Mutating a minibinder against a DUF4258 domain-containing protein

The target was a DUF4258 domain-containing protein from Betaproteobacteria.

Target sequence: MSSYKSLSDFEVLQDVRALVRRNRIRFTVHAEERMAERGFDRSQVRDCLSSGFFVERPSLPNRNGVVEYKFNMQAVIDGDTMQVVASLRPDENVVVITVIDSN

Starting binder sequence: QTIEEDAEYYRGMYEEYAGDPEAQLEIVQQAVRYIIFQYGKQFSADELRAAFALIGDRHSAAELAFIEQELAANMQ

Modelled complex:
Amino acid sequence: MSSYKSLSDFEVLQDVRALVRRNRIRFTVHAEERMAERGFDRSQVRDCLSSGFFVERPSLPNRNGVVEYKFNMQAVIDGDTMQVVASLRPDENVVVITVIDSN
Amino acid sequence: QTIEEDAEYYRGMYEEYAGDPEAQLEIVQQAVRYIIFQYGKQFSADELRAAFALIGDRHSAAELAFIEQELAANMQ
Repeated sequence: MSSYKSLSDFEVLQDVRALVRRNRIRFTVHAEERMAERGFDRSQVRDCLSSGFFVERPSLPNRNGVVEYKFNMQAVIDGDTMQVVASLRPDENVVVITVIDSN
Repeated sequence: QTIEEDAEYYRGMYEEYAGDPEAQLEIVQQAVRYIIFQYGKQFSADELRAAFALIGDRHSAAELAFIEQELAANMQ
């Protein structure tokens, strides 16, 4: 059967924080470019994912059986408001897609 | 979506974690920040408090302190 119970916001949040603690985080080339342009480094992005809150609640994109939750997380890091656009593959990794300077 | 619908969503999570005060605190922290982000320009602090009261029948002292901290920081 192709249907399954989706994770709640809290379950996604718990998994994101756990994976970041285990350094199971990857950055796309696009994300690295946006980080350089906006003056954010990987440590700051990790801090956002560790302490921030969802501003776009996790959702599943249309899929072919792959479980992946897309979300936007925001935090104030080193005096700057940053927003991280990322995806969660449950119990596998977090992929940072881009960063937005929300100042 | 409405502020009440979002609060009721978080109420469901909050009740699921009865007996786990650390998880309940995190749920309130997420809910409060999200609701202020989505609705803070539309509603007064008192209206936001009323929405937060929908999240659970009784909040811990830590949860109440966080609510007031976030309202003070964002609803000035």

All structures and effects on binding described here were computed from models of the interface, and none was measured.

Incorporating Q30M into the starting binder was predicted to boost affinity. Gln30, in the binder's second helix, had rested against target Phe53 and Phe54 and hydrogen-bonded to the Phe54 backbone. Methionine gave up that bond and the Phe53 contact but reached target Asp9 and Phe10 while keeping Phe54. A flexible, nonpolar chain probably suited this aromatic patch better than an amide. The design became the current lead.

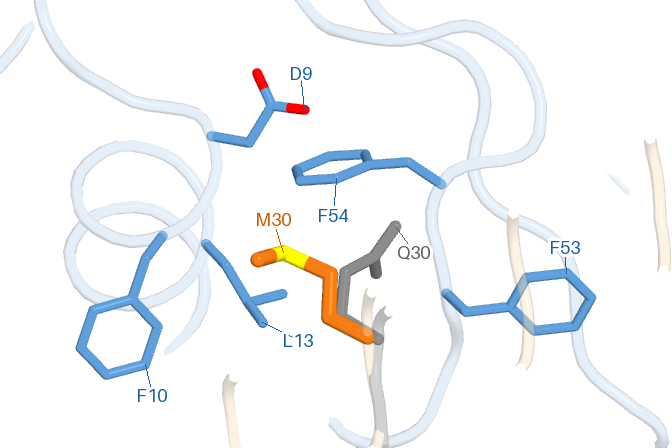
Q30M beside target Asp9, Phe10, Leu13, Phe53 and Phe54, with the old side chain in gray, the new one in orange and target residues in blue. Only one of the repeated predictions is pictured each time, with dashes for its possible hydrogen bonds; the discussion ignores those that don't recur across predictions.

For Y34D, the computed verdict was strongly destabilizing for binding, and the mutation was dropped. Tyr34, also in helix 2, had lain against target Val55 and Arg57. Aspartate formed a salt bridge with Arg57 but lost the packing, and hydrogen bonds from binder Tyr9 and Tyr10 to target Asp9 disappeared. An exposed charge pair apparently could not repay these losses.

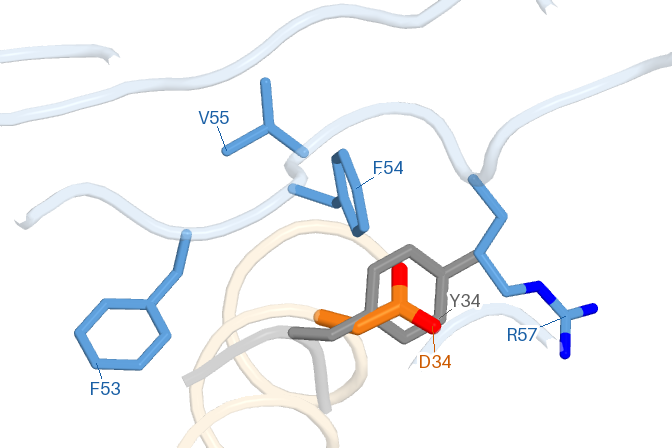
Y34D with target Phe53, Phe54, Val55 and Arg57.

The Y17H+R33L+Y34A variant was expected to bind less tightly than the current lead and was set aside. His17 in helix 1 and Leu33 in helix 2 preserved contacts with target Phe10 and Phe53, respectively. Ala34, however, only grazed target Phe54 and Val55 and no longer reached Arg57. Shortening this side chain was a plausible cause, although it was not tested alone.

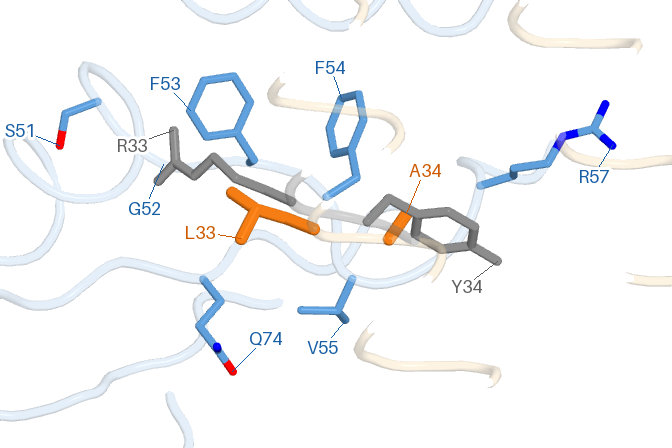
Y34A+R33L near target Phe53, Phe54, Val55 and Arg57.

Owing to A23W+M30V, the modelled complex weakened sharply, and both mutations were discarded. Ala23 and Met30 of helix 2 had both touched target Phe10, but the variant could not be placed reliably on the target. Tryptophan may have crowded that ring, or the short, branched valine may have failed to span the patch that methionine covered.

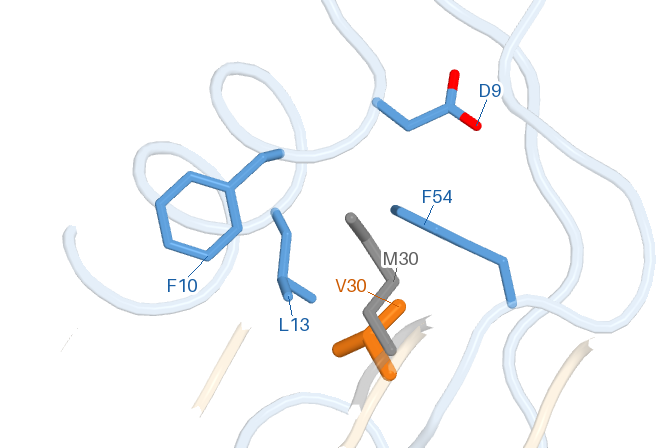
M30V with target Asp9, Phe10, Leu13 and Phe54.

Incorporating M13D+E16K, both in helix 1, was predicted to raise affinity. Met13 had leaned on target Ser8 and Phe10, whereas Asp13 hydrogen-bonded to Ser8 and the Phe10 backbone, as suits a carboxylate at the start of a target helix. Glu16 had sat near the like-charged target Glu11, and lysine turned this into a salt bridge. Binder Tyr17 also gained a hydrogen bond to Glu11. Either mutation could have contributed, and both entered the current lead.

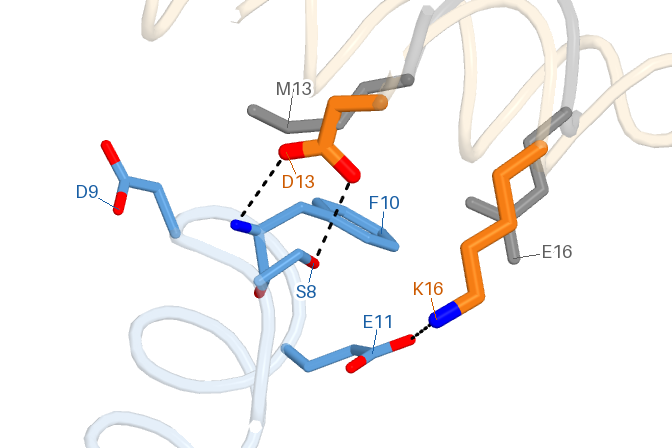
M13D+E16K facing target Ser8, Asp9, Phe10 and Glu11.

The conservative helix 2 pair I27L+R33K was judged roughly neutral for predicted binding and was not adopted. Leucine met target Phe10 as isoleucine had. Lysine stayed against target Phe53 but lacked the hydrogen bond that Arg33 made to the target's Ser51 backbone in the current lead. Elsewhere, added packing may have offset lost hydrogen bonds.

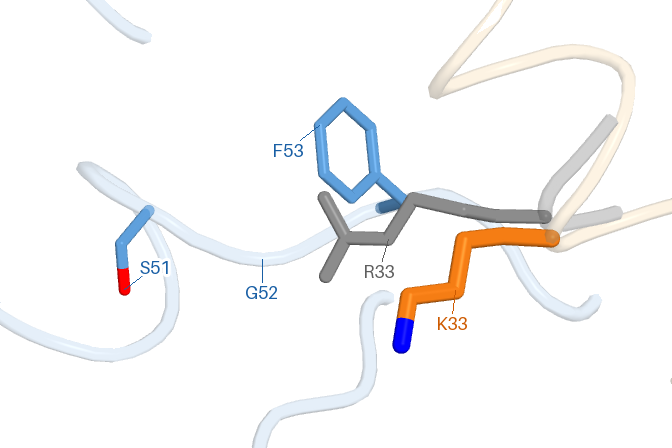
R33K beside target Ser51, Gly52 and Phe53.

The Q38R+M75E variant was expected to bind about as well as the current lead, which was retained. Gln38 in helix 2 had hydrogen-bonded to the backbone of target Val55, while arginine found no lasting partner. Position 75, in the binder's tail, made no stable contact with either side chain. The Gln38 bond therefore seemed dispensable.

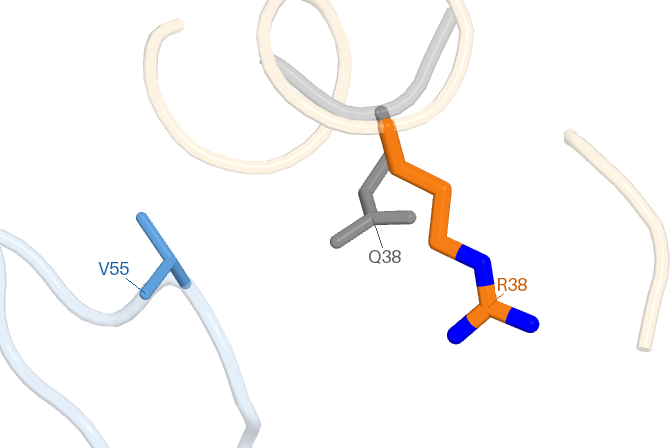
Q38R near target Val55.

With Y10L+D13G+F37H, the computed complex became much weaker, and the design was rejected. The mutations removed the hydrogen bond from Tyr10 to target Asp9, those from Asp13 to target Ser8 and Phe10, and the phenyl ring of Phe37 that lay against target Phe53 and Val55. Glycine may also have loosened helix 1. No dependable binding arrangement emerged, so the cause remained unresolved.

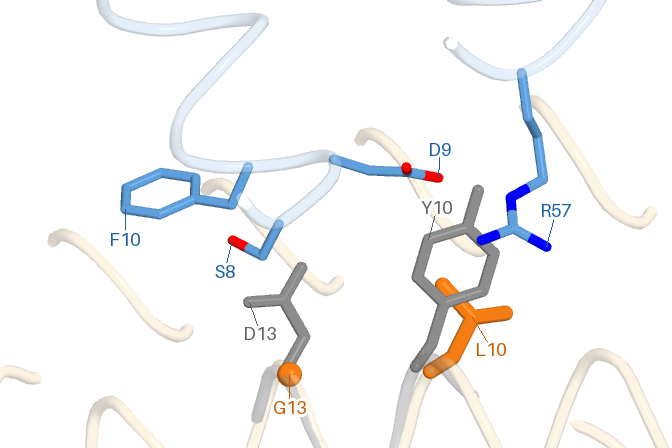
Y10L+D13G, laid onto the earlier design's pose, with target Ser8, Asp9, Phe10 and Arg57.

Incorporating Y10N+R33F+Y34Q was predicted to increase affinity, and this design became the current lead. Asn10 gave up the tyrosine's contact with target Asp9. Phe33 lost the arginine's bond to target Ser51 but lay against target Phe53 and Gln74, while Gln34 shifted from target Val55 to Glu56 and kept Arg57. Binder Glu26 also gained contact with target Leu13, and binder Gln29 and Met30 with target Phe53. Closer packing along helix 2 may have outweighed the lost hydrogen bonds, but no mutation could be credited individually.

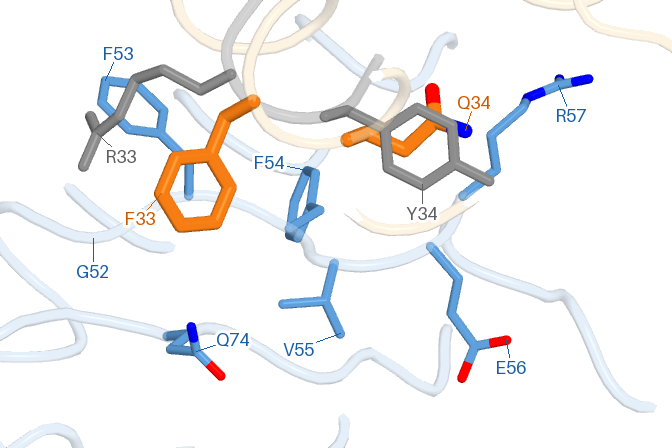
Y34Q+R33F with target Phe53, Val55, Glu56, Arg57 and Gln74.

E26D+M30A was computed to be strongly destabilizing for binding and was not kept. Asp26 preserved the glutamate's salt bridge with target Arg17 and its contact with Phe10, but fell short of Leu13. Met30 had by now spanned target Asp9, Phe10, Leu13, Phe53 and Phe54, whereas alanine touched only Phe53. Shortening both side chains probably left the hydrophobic center underfilled.

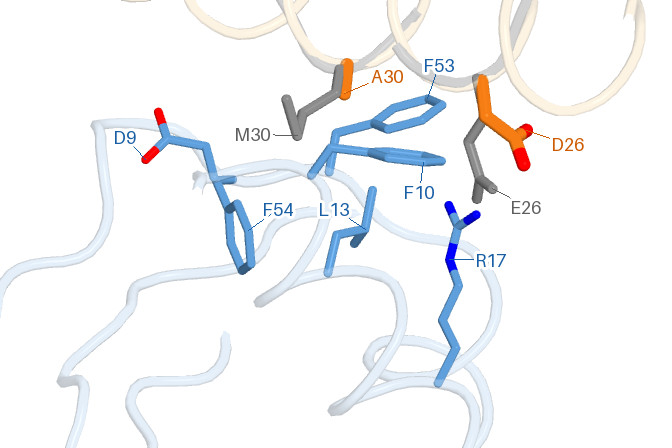
M30A+E26D with target Phe10, Leu13, Arg17, Phe53 and Phe54.

The M30Q+F33R+Q34L variant was expected to bind less tightly than the current lead and was dropped. Gln30 regained its hydrogen bond to the target's Phe54 backbone but lost Asp9 and Phe10. Arg33 kept target Phe53 without reaching Gln74, and Leu34 kept target Glu56 but exchanged Arg57 for Val55. New hydrogen bonds from binder Asp13 and Gln38 apparently did not make up for the altered packing.

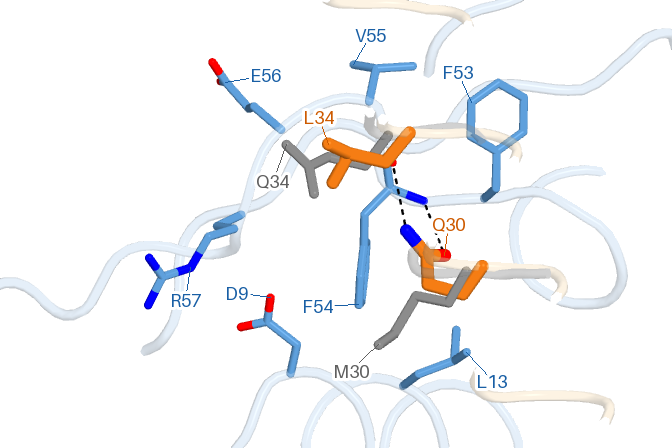
M30Q+Q34L with target Asp9, Phe53, Phe54, Val55, Glu56 and Arg57.

Owing to A23M+M30Y, the modelled complex weakened greatly, and the current lead stood. Both mutations enlarged side chains that had touched target Phe10, and the variant's position on the target became too uncertain to assign contacts. A rigid tyrosine may not have fitted where methionine could bend among the target's rings, although a contribution from Met23 could not be excluded.

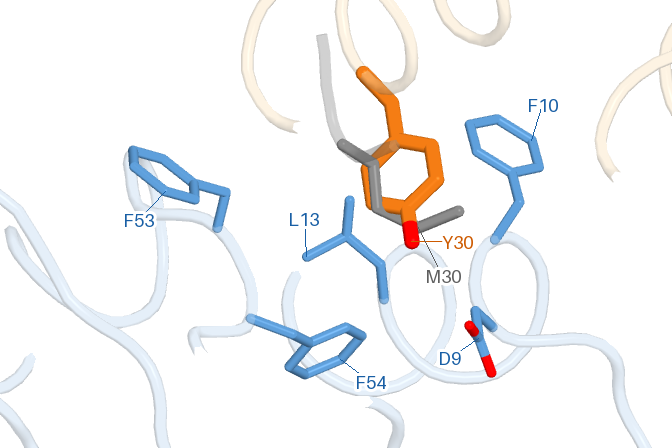
M30Y among target Asp9, Phe10, Leu13, Phe53 and Phe54.

Incorporating M30Q+N74F was predicted to reduce affinity, and neither mutation was carried forward. Binder position 74, in helix 4, had no persistent contact with the target before or after. Gln30 again bonded to the target's Phe54 backbone at the expense of contact with Asp9 and Phe10. The loss thus probably arose at position 30, in agreement with the earlier gain from Q30M alone.

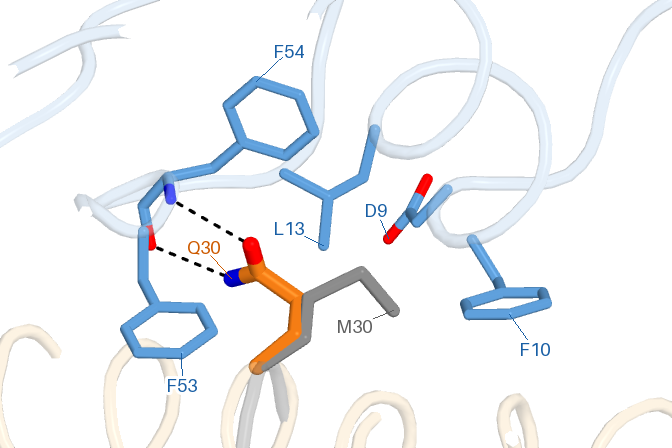
M30Q with target Asp9, Phe10, Leu13, Phe53 and Phe54.

For K16E, the computed verdict was strongly destabilizing, so lysine was retained. The salt bridge from Lys16 to target Glu11 vanished, glutamate made no stable contact in its place, and the other contacts held. This single mutation isolated the importance of position 16, where a positive charge most likely complemented the acidic target surface.

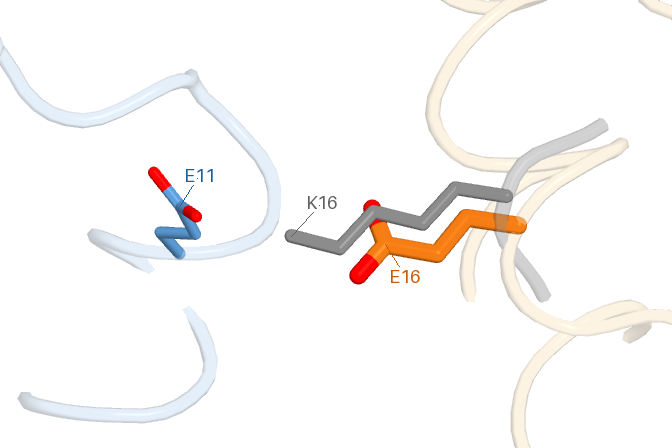
K16E opposite target Glu11.

The Y9E+K16H variant was expected to bind far less tightly than the current lead and was rejected. Tyr9 in helix 1 had hydrogen-bonded to the backbone of target Asp9 and nestled against Asp9 and Arg57. Glutamate replaced all of this with a salt bridge to Arg57. His16, shorter than lysine and mostly uncharged, lost target Glu11. Given the K16E result, that loss may have explained much of the decline, leaving the cost of Y9E uncertain.

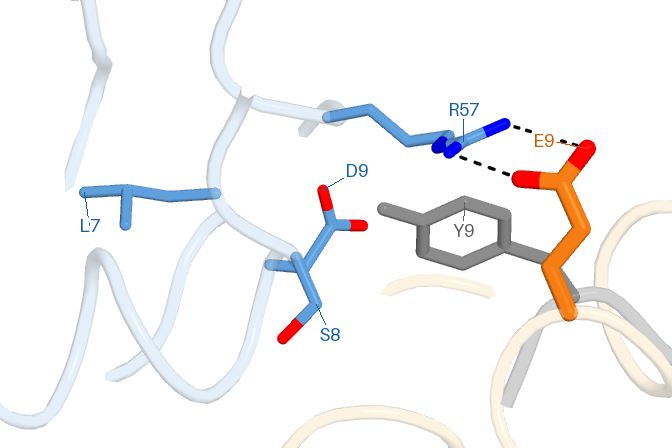
Y9E with target Leu7, Ser8, Asp9 and Arg57.

With A45P, the modelled complex stayed about as stable as before, and the mutation was not adopted. Neither residue at this helix 3 position engaged the target. Proline often disrupts helices, but it was probably accommodated here because it lay near the start of one.

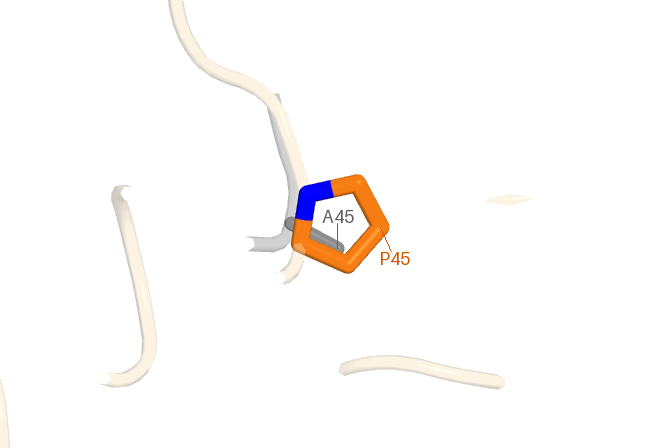
A45P, with no target residue close enough to be drawn.

Incorporating M30Q+Q34Y was predicted to lower affinity, leaving the current lead in place. Gln30 bonded to the target's Phe54 backbone but lost Asp9, Phe10 and Leu13. Tyr34 returned to target Val55 and Arg57 and gave up Glu56. Since every design that restored Gln30 had fared worse, this result did not establish whether glutamine was superior to tyrosine at position 34.

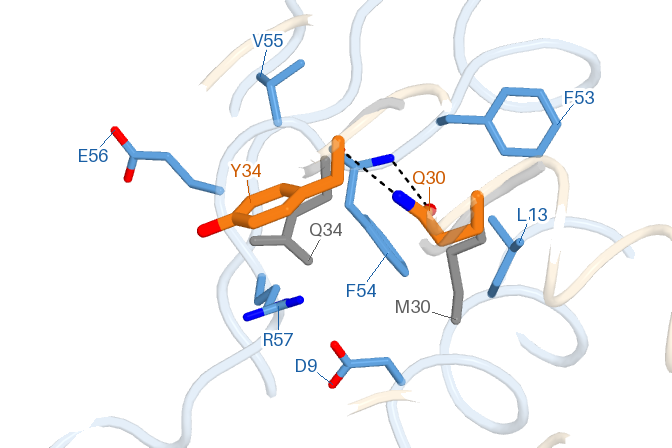
M30Q+Q34Y with target Asp9, Leu13, Phe53, Phe54, Val55, Glu56 and Arg57.

A23R+F37Y was computed to be about neutral for binding and was not kept. Arg23 touched target Phe10 as alanine had, and Tyr37 maintained the phenylalanine's contact with target Val55. Position 23 could therefore hold a long side chain, which suggested, without proving it, that position 30 had driven the losses in the designs containing A23W or A23M.

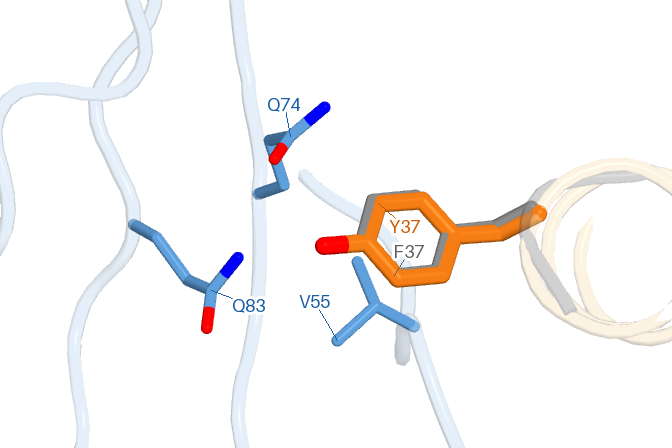
F37Y near target Val55, Gln74 and Gln83.

The best design overall was the one obtained with Y10N+R33F+Y34Q, carrying Y10N+M13D+E16K+Q30M+R33F+Y34Q in total. It was predicted to bind far better than the starting binder, and its interface was modelled with confidence.

Final binder sequence: QTIEEDAEYNRGDYEKYAGDPEAQLEIVQMAVFQIIFQYGKQFSADELRAAFALIGDRHSAAELAFIEQELAANMQ

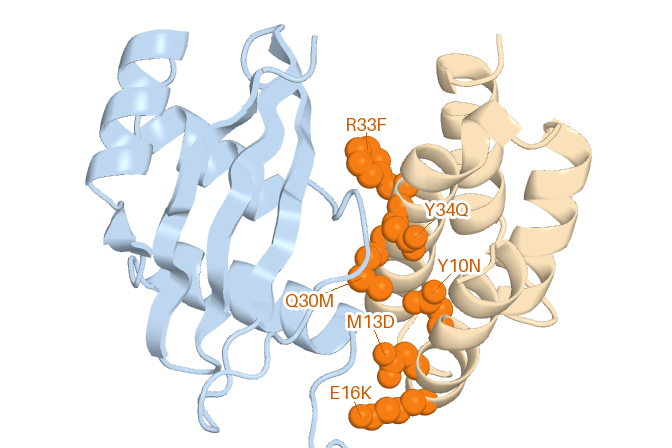
The whole final complex, with the target in pale blue, the binder in pale orange and side chains that differ from the start as orange spheres.

The predictions favored a binder that covered the target's hydrophobic patch of Phe10, Leu13, Phe53 and Phe54 and matched the charges at its rim. The clearest preferences were for a long, flexible, nonpolar methionine at binder position 30 and for lysine at position 16, opposite target Glu11. Binder Tyr17, Ala23, Glu26 and Ile27 surrounded target Phe10, with Glu26 also pairing with target Arg17. Binder Tyr9 supplied a ring against target Asp9 and Arg57, and Asp13 a hydrogen bond to target Ser8. Along target Phe53 to Arg57, the favored combination had aromatic rings at binder positions 33 and 37 and a neutral side chain long enough to reach Arg57 at position 34, although these choices were supported mainly in groups.

The predictions argued against glutamine at binder position 30, glutamate at 16 and aspartate at 34. On evidence from combined mutations, they also disfavored small, branched or aromatic residues at 30, histidine at 16 and alanine at 34. Neither design that traded a tyrosine's packing for a salt bridge to target Arg57 fared well, and mutations away from the interface offered no evident gain.